Researcher: The target is a bacterial methionine–tRNA ligase: MKEEISINDFAKIDIRIGTILAAEHVPETDKLIKCTVDLGEEEPRTIVSGIAHLRDPEDLVGKQVPYIANLAPRTIKGIESNGMLLAVGDSDAFALLHPDNDVPSGTAGK
The starting antibody Fv is: VH: QVQLVQSGAEVKKPGASVKVSCKGSGYTFTSRFMHWVRQAPGQRLEWIGEIDPEKGEAKYNQKFKGRVTLTVDISASTAYMELSSLRSEDTAVYYCAREASEEALDIWGQGTLVTVSS VL: DVVMTQSPLSLPVTPGEPASISCRSSQSLWSTQLGRSLNWYLQKPGQSPQLLIYGVSSRASGVPDRFSGSGSGTDFTLKISRVEAEDVGVYYCMQDADDPYTFGQGTKVEIK

The predicted pose of the binder on its target:
């Protein structure tokens, strides 16, 4: 189990529901999917996720999933990635998370 | 047959600079990031930095802050690493290595021994 | 920096027997951003390093299936099911999850 954190530590994380508008394999990679994600902002974001070995890109389109929206940008294979997918498990028990009913894109998690 | 061929061994005095070249062949030079890694005698491998050859943009290990410069010459399919203000601790074999699909380093140059002695 | 710790540092082996090398990281190397960011390299005597395993468990092209990688979180293992004479050299784990990328100390595998 990881070390205990305070509520102030948790409050630093900005969790938002994103709607995946488009998804495609990143060329010359095995694991990377480039997603275009609607987070309720003026423009959709590009977010790269290393889950191609677990999910096909076409199966992601249209899904709502939580994102860490305030992760510092990172350039991955020449693609600026702005945020990180929040999911559970790994190779054998990997699962996406979804709201139990549709919510507006950008809806905050707490 | 993908190859990375490095320039020859160098002997330098403390305070000098060295520039090591790495010529790539057998692939599209701009399609893969180039990395630099060194190995001092009897020591572990140490990552120096990487460069996007298409954009010429580099990222460096902060340990080498202000002493290392990575560049490319696309027309020559050649990457360069310049290390300045050399110290005896910089004596090492310097490798260039090509980035594979998940940032692993799949093709390595033969290594360039840089010896820094007074 | 992410600290990578290998054990053992020296591994004398008899040909035909299995071998196992441990690598531990100071922080988790799994994320949905990059997937699993642990690689294994072999440096044979007098040669440049060569990639064996990437992404914890994927064998690089041309690597025999006697090599396998496993692990999660902070604990990773490279196994050689039956060591052959050409397997001697120094094995390194490397993380590429966080800058700067870092290597373990190396494990020298040699015939006893």
């Amino acid at each position: 189990m990881k070390e205990e954190i305070s509520i102030n530590d948790f409050a630093k994380i900005d969790i938002r529901i994103g709607t995946i508008l488009a998804a495609e394999h990143v060329p010359e990679t095995d694991k990377l999917i480039k997603c275009t994600v609607d987070l309720g902002e003026e423009e959709p974001r590009t977010i790269v996720s290393g889950i191609a070995h677990l999910r096909d890109p076409e199966d992601l389109v249209g899904k709502q999933v939580p994102y860490i929206a305030n992760l510092a940008p990172r350039t991955i294979k020449g693609i600026e990635s702005n945020g990180m997918l929040l999911a559970v498990g790994d190779s054998d028990a990997f699962a996406l998370l979804h709201p139990d009913n549709d919510v507006p894109s950008g809806t905050a998690g707490k | 047959q993908v190859q990375l061929v490095q320039s020859g061994a160098e002997v330098k005095k403390p305070g000098a600079s060295v520039k090591v070249s790495c010529k790539g062949s057998g692939y599209t030079f701009t399609s893969r990031f180039m990395h630099w890694v060194r190995q001092a005698p009897g020591q572990r491998l140490e990552w120096i930095g990487e460069i996007d050859p298409e954009k010429g943009e580099a990222k460096y290990n902060q340990k080498f802050k202000g002493r290392v410069t990575l560049t490319v010459d696309i027309s020559a399919s050649t990457a360069y690493m310049e290390l300045s203000s050399l110290r005896s601790e910089d004596t090492a074999v310097y490798y260039c290595a090509r980035e594979a699909s998940e940032e692993a380093l799949d093709i390595w140059g033969q290594g360039t021994l840089v010896t820094v002695s007074s | 920096d992410v600290v990578m710790t290998q054990s053992p540092l020296s591994l004398p082996v008899t040909p035909g027997e299995p071998a196992s090398i441990s690598c531990r990281s100071s922080q988790s190397l799994w994320s949905t951003q990059l997937g699993r960011s642990l690689n294994w390299y072999l440096q044979k005597p007098g040669q440049s390093p060569q990639l064996l395993i990437y992404g914890v468990s994927s064998r690089a092209s041309g690597v025999p299936d006697r090599f396998s990688g496993s692990g999660s979180g902070t604990d990773f293992t490279l196994k050689i099911s039956r060591v052959e004479a050409e397997d001697v050299g120094v094995y390194y784990c490397m993380q590429d999850a966080d800058d700067p990328y870092t290597f373990g100390q190396g494990t020298k595998v040699e015939i006893k």
Where do they meet?

Modeller: VH faces target E28 to K31 and K77, while the first CDR of VL lies against target G50, R74, I76, M84 and L85. Numbering is sequential along each chain, and residues without a VH or VL label are the target's. All structures and binding outcomes here are computed, not measured.

Researcher: Does the mutant with E to L at VH position 103 and A to I at VL position 97 bind more tightly than the start?

Modeller: Yes, it is predicted to, and it becomes the current lead. VH L103 packs against K77, which the glutamate only grazed, plausibly using the lysine's hydrocarbon stem. VL I97 keeps the backbone hydrogen bond to R74, and VL W30 gains contacts with L54 and G89. Neither change can be credited alone.

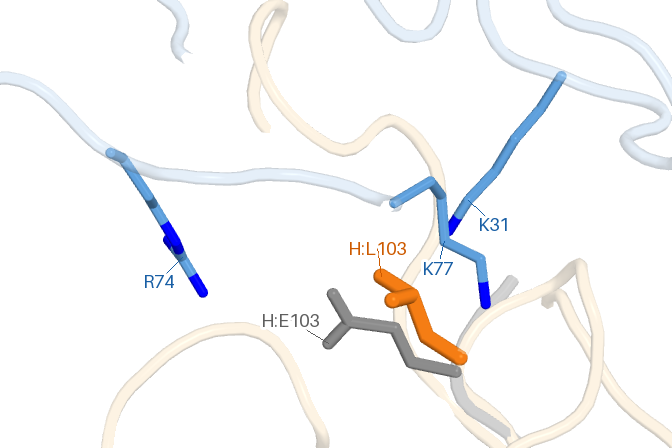
E to L at VH position 103, with the old side chain gray, the new one orange, and target K31, R74 and K77 blue. Each close-up shows one of several predicted models, with close polar atoms joined by dashes; only those that persist from model to model count as bonds in the text.

Researcher: What happens to affinity with Q to Y at VL position 33 and L to Y at VL position 34?

Modeller: Predicted affinity falls sharply. VL Q33 hydrogen-bonded to G50 and R74, and both original residues rested against I76. The mutant cannot be placed reliably; two rings may crowd this stretch.

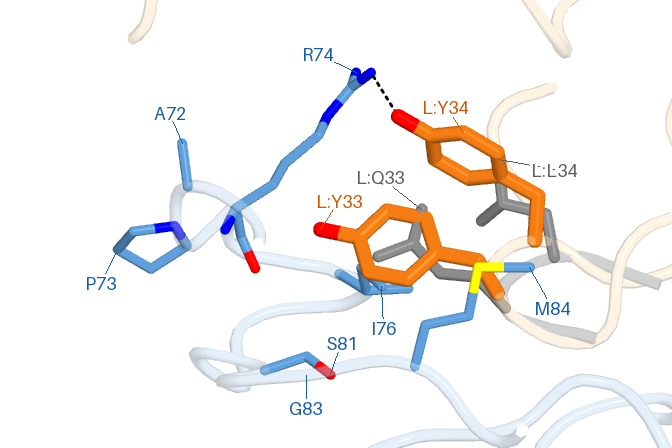
Q to Y and L to Y at VL positions 33 and 34, near target R74, I76 and M84.

Researcher: How would you classify binding after S to K at VH position 31?

Modeller: Increased, in the prediction, so the change is kept. Serine had no steady contact, whereas lysine brushes E28, suggesting charge attraction. VH E102 also gains a backbone hydrogen bond to K77.

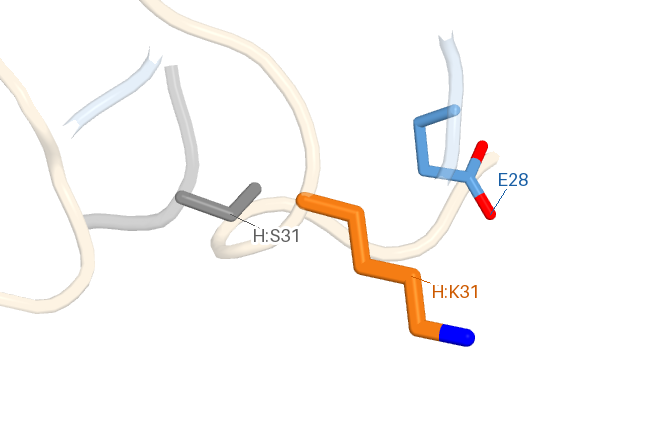
S to K at VH position 31, near target E28.

Researcher: Is binding tighter with T to I at VL position 32 and R to T at VL position 36?

Modeller: No, it is predicted to be far weaker, with no dependable pose. VL T32 hydrogen-bonded to the G50 and L85 backbones, and VL R36 made a backbone bond to K31. Losing the hydroxyl that reached L85 may contribute.

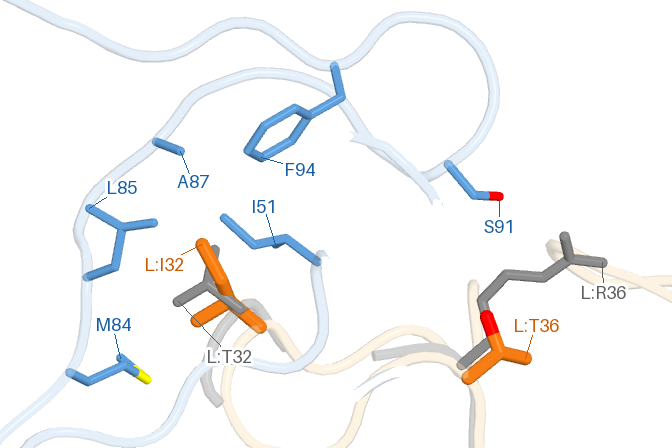
T to I and R to T at VL positions 32 and 36, near target M84, L85 and S91.

Researcher: What do A to Y at VH position 100 and G to L at VL position 35 do to affinity?

Modeller: Modelled affinity drops steeply. The alanine made a backbone bond to K77, and the glycine skimmed G50. Either spot may lack room, but the mutant's placement is too uncertain to tell.

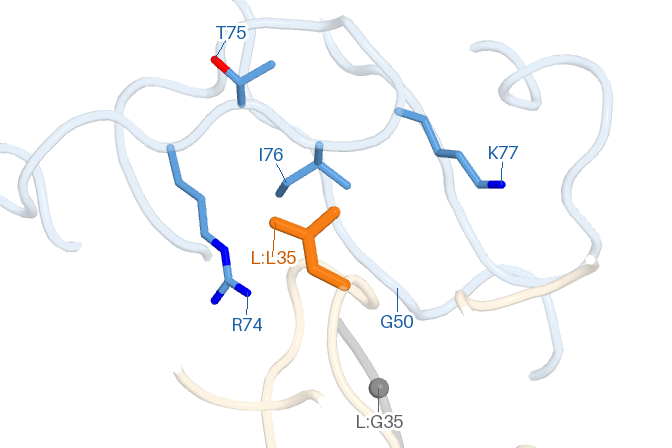
G to L at VL position 35, laid onto the current lead's pose, with target G50, R74 and I76.

Researcher: How do you class binding with W to S at VL position 30 and L to S at VL position 34?

Modeller: Greatly decreased, by prediction, and no trustworthy pose emerges. The tryptophan lay against D90 and F94, the leucine against R74 and I76. Serines probably cannot replace that packing.

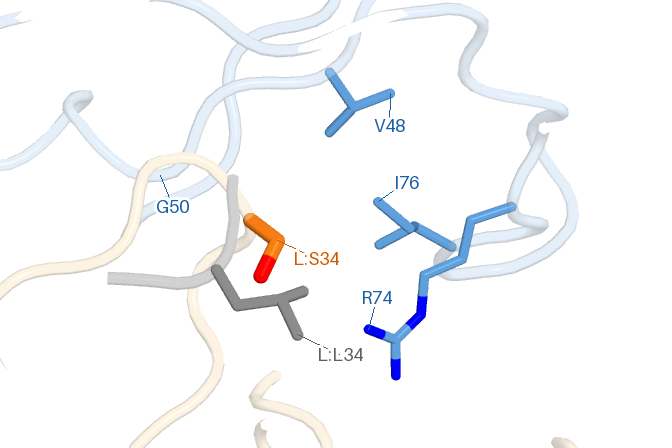
L to S at VL position 34, near target G50, R74 and I76.

Researcher: Does W to F at VL position 30 tighten binding?

Modeller: No, predicted binding is weaker. Phenylalanine keeps D90 and F94 and reaches L54, so local contacts don't explain it. Elsewhere, K77 loses its salt bridge with VH E99 and its bond with VH E102, perhaps because the Fv shifts.

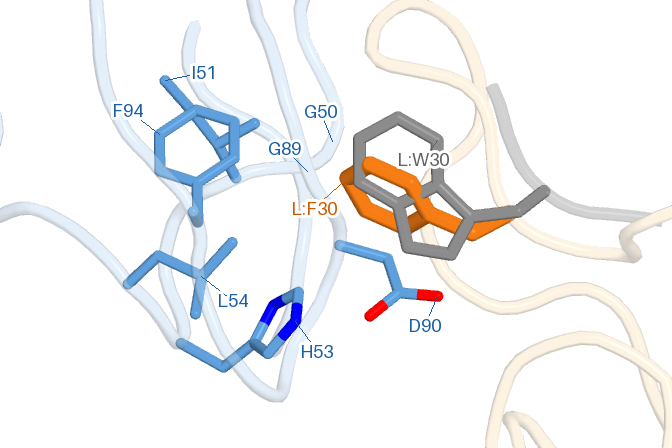
W to F at VL position 30, near target L54, D90 and F94.

Researcher: What happens to affinity with I to W at VL position 97?

Modeller: It is predicted to fall a long way. The backbone bond to R74 fades to a light touch, VH R32 loses its salt bridge with E28, and VH E102 loses K31. The large ring may displace the binder.

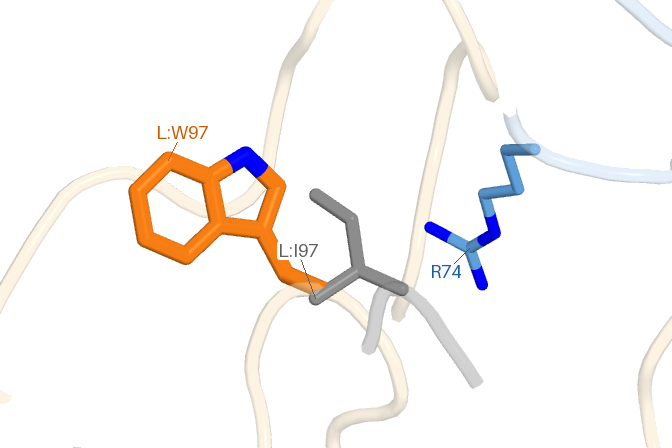
I to W at VL position 97, beside target R74.

Researcher: Is binding increased, decreased or unchanged by E to L at VH position 102?

Modeller: Greatly decreased, as modelled. Glutamate hydrogen-bonded to the D30 and K31 backbones, despite sharing D30's charge. Leucine settles against K31 and L32 instead, apparently a poor trade beside this polar loop.

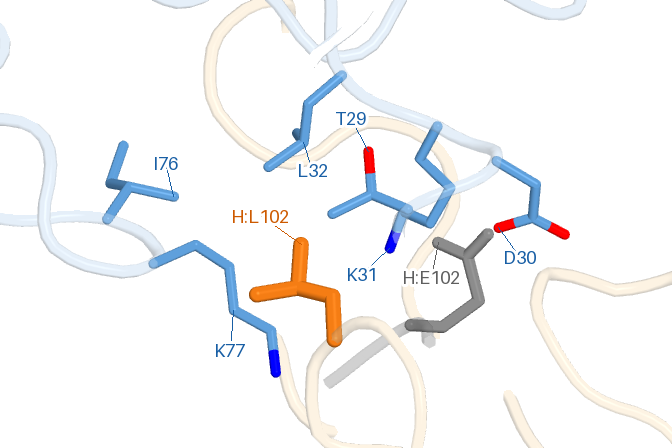
E to L at VH position 102, near target D30, K31 and L32.

Researcher: Does the mutant with G to S at VL position 35 and D to P at VL position 98 bind more tightly?

Modeller: No, computed binding is much weaker, and the pose is unresolved. The originals only grazed G50 and R74, respectively, so contacts explain little. Removing glycine or adding proline could distort the loops.

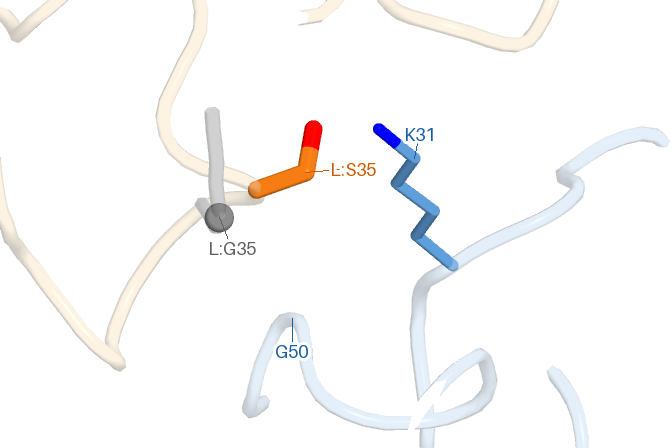
G to S at VL position 35, near target K31 and G50.

Researcher: How does affinity respond to K to E at VH position 55?

Modeller: Predicted affinity falls. Lysine donated a hydrogen bond to the G78 backbone; glutamate cannot, and finds no lasting contact. VH E102 also loses its bond to K77.

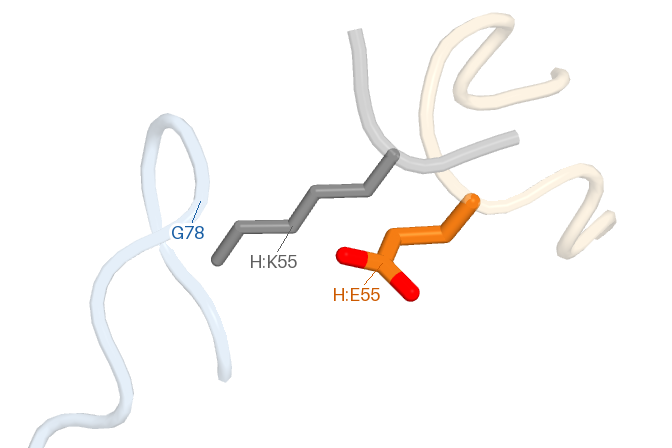
K to E at VH position 55, near target G78.

Researcher: How would you classify binding with E to H at VH position 102?

Modeller: Increased, by prediction, making this the current lead. Histidine gives up glutamate's hydrogen bonds and only brushes D30 and K31, but plausibly relieves repulsion from D30 while staying polar, unlike leucine. VH S101 gains a backbone bond with D30, VH K31 packs against E28, and VH L103 reaches target K31, although VH A100 loses its bond to K77 and VL L34 its packing against R74.

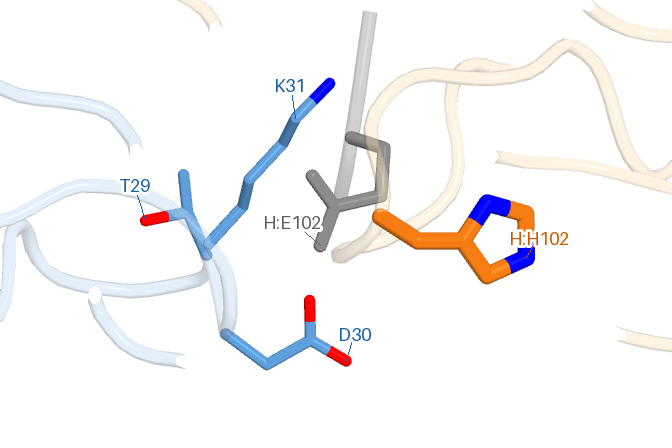
E to H at VH position 102, near target T29, D30 and K31.

Researcher: Is binding tighter with H to S at VH position 102 and R to N at VL position 36?

Modeller: Yes, modelled binding is tighter, and both changes carry forward. Serine touches D30 and K31 as lightly as histidine did. Asparagine keeps the hydrogen bonds to K31 and S91, while VL W30 takes over packing against S91. The separate contributions are unclear.

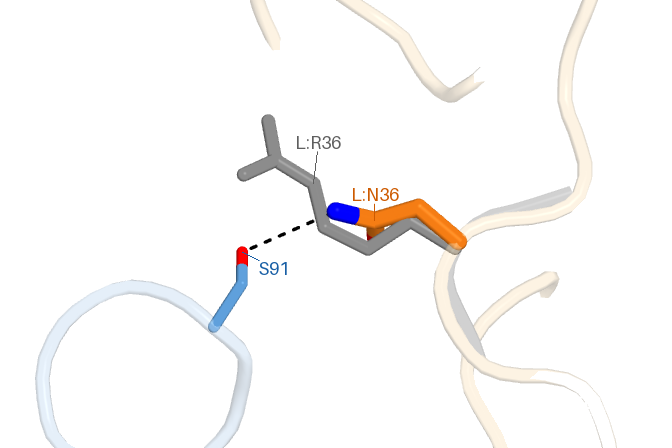
R to N at VL position 36, beside target S91.

Researcher: What does E to Y at VH position 99 do to affinity?

Modeller: Expected affinity falls sharply. Tyrosine scarcely meets K77 and forfeits the salt bridge, leaving that lysine near the positive VH R32. VH K31, VH F33 and VH S101 also lose contacts. The negative charge appears to anchor this region.

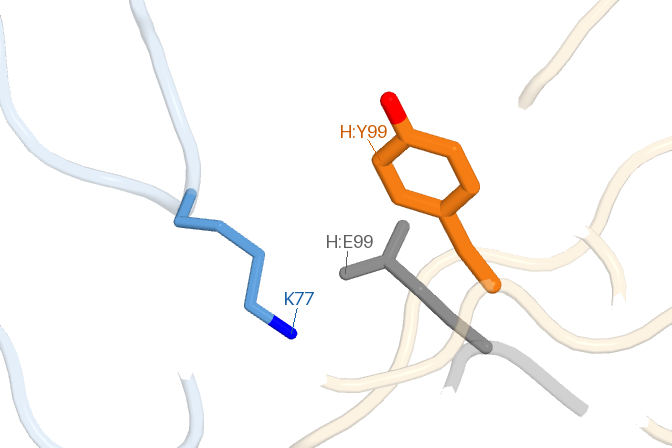
E to Y at VH position 99, beside target K77.

Researcher: How do you class binding with S to D at VH position 101 and I to A at VL position 97?

Modeller: Decreased, in the prediction. Aspartate keeps the backbone bond with D30 but loses serine's additional one, and brings negative charge near E28 and D30. Alanine retains the bond to R74. Repulsion is plausible, though neither change is isolated.

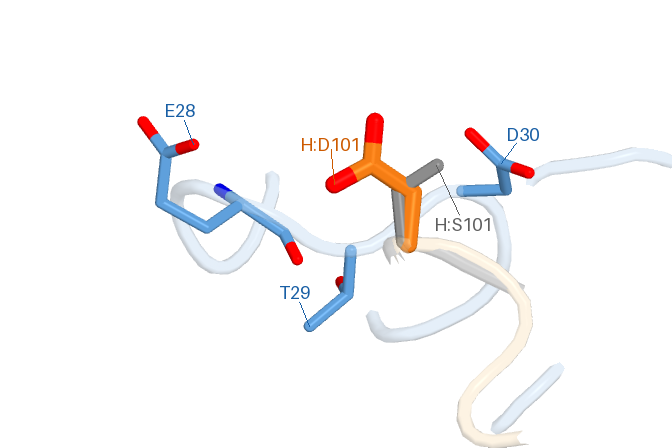
S to D at VH position 101, near target E28, T29 and D30.

Researcher: Which design is best overall?

Modeller: The one carrying VH K31, VH S102, VH L103, VL N36 and VL I97, with a confident interface and far better predicted binding than the start. Its sequence is: VH: QVQLVQSGAEVKKPGASVKVSCKGSGYTFTKRFMHWVRQAPGQRLEWIGEIDPEKGEAKYNQKFKGRVTLTVDISASTAYMELSSLRSEDTAVYYCAREASSLALDIWGQGTLVTVSS VL: DVVMTQSPLSLPVTPGEPASISCRSSQSLWSTQLGNSLNWYLQKPGQSPQLLIYGVSSRASGVPDRFSGSGSGTDFTLKISRVEAEDVGVYYCMQDIDDPYTFGQGTKVEIK

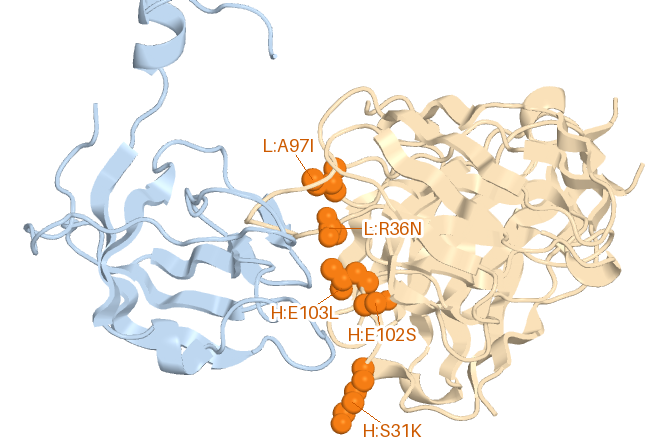
The final complex, with the target pale blue, the binder pale orange, and side chains differing from the start as orange spheres.

Researcher: What does this target want from a binder?

Modeller: Around K77, the predictions favor an acid at VH position 99, supported by hydrophobic VH F33 and VH L103, with VH K55 donating a bond to G78. Near acidic E28 and D30, they favor lysine at VH position 31 and neutral polar residues at VH positions 101 and 102.

In VL, they favor tryptophan at position 30 against F94, and keeping the hydrogen-bond network of VL T32, VL Q33, VL L34, VL N36 and VL I97. They disfavor leucine at VH position 102, glutamate at VH position 55, tyrosine at VH position 99 and tryptophan at VL position 97. Replacing VL G35 or enlarging VH A100 also looks risky, though that evidence comes only from paired changes.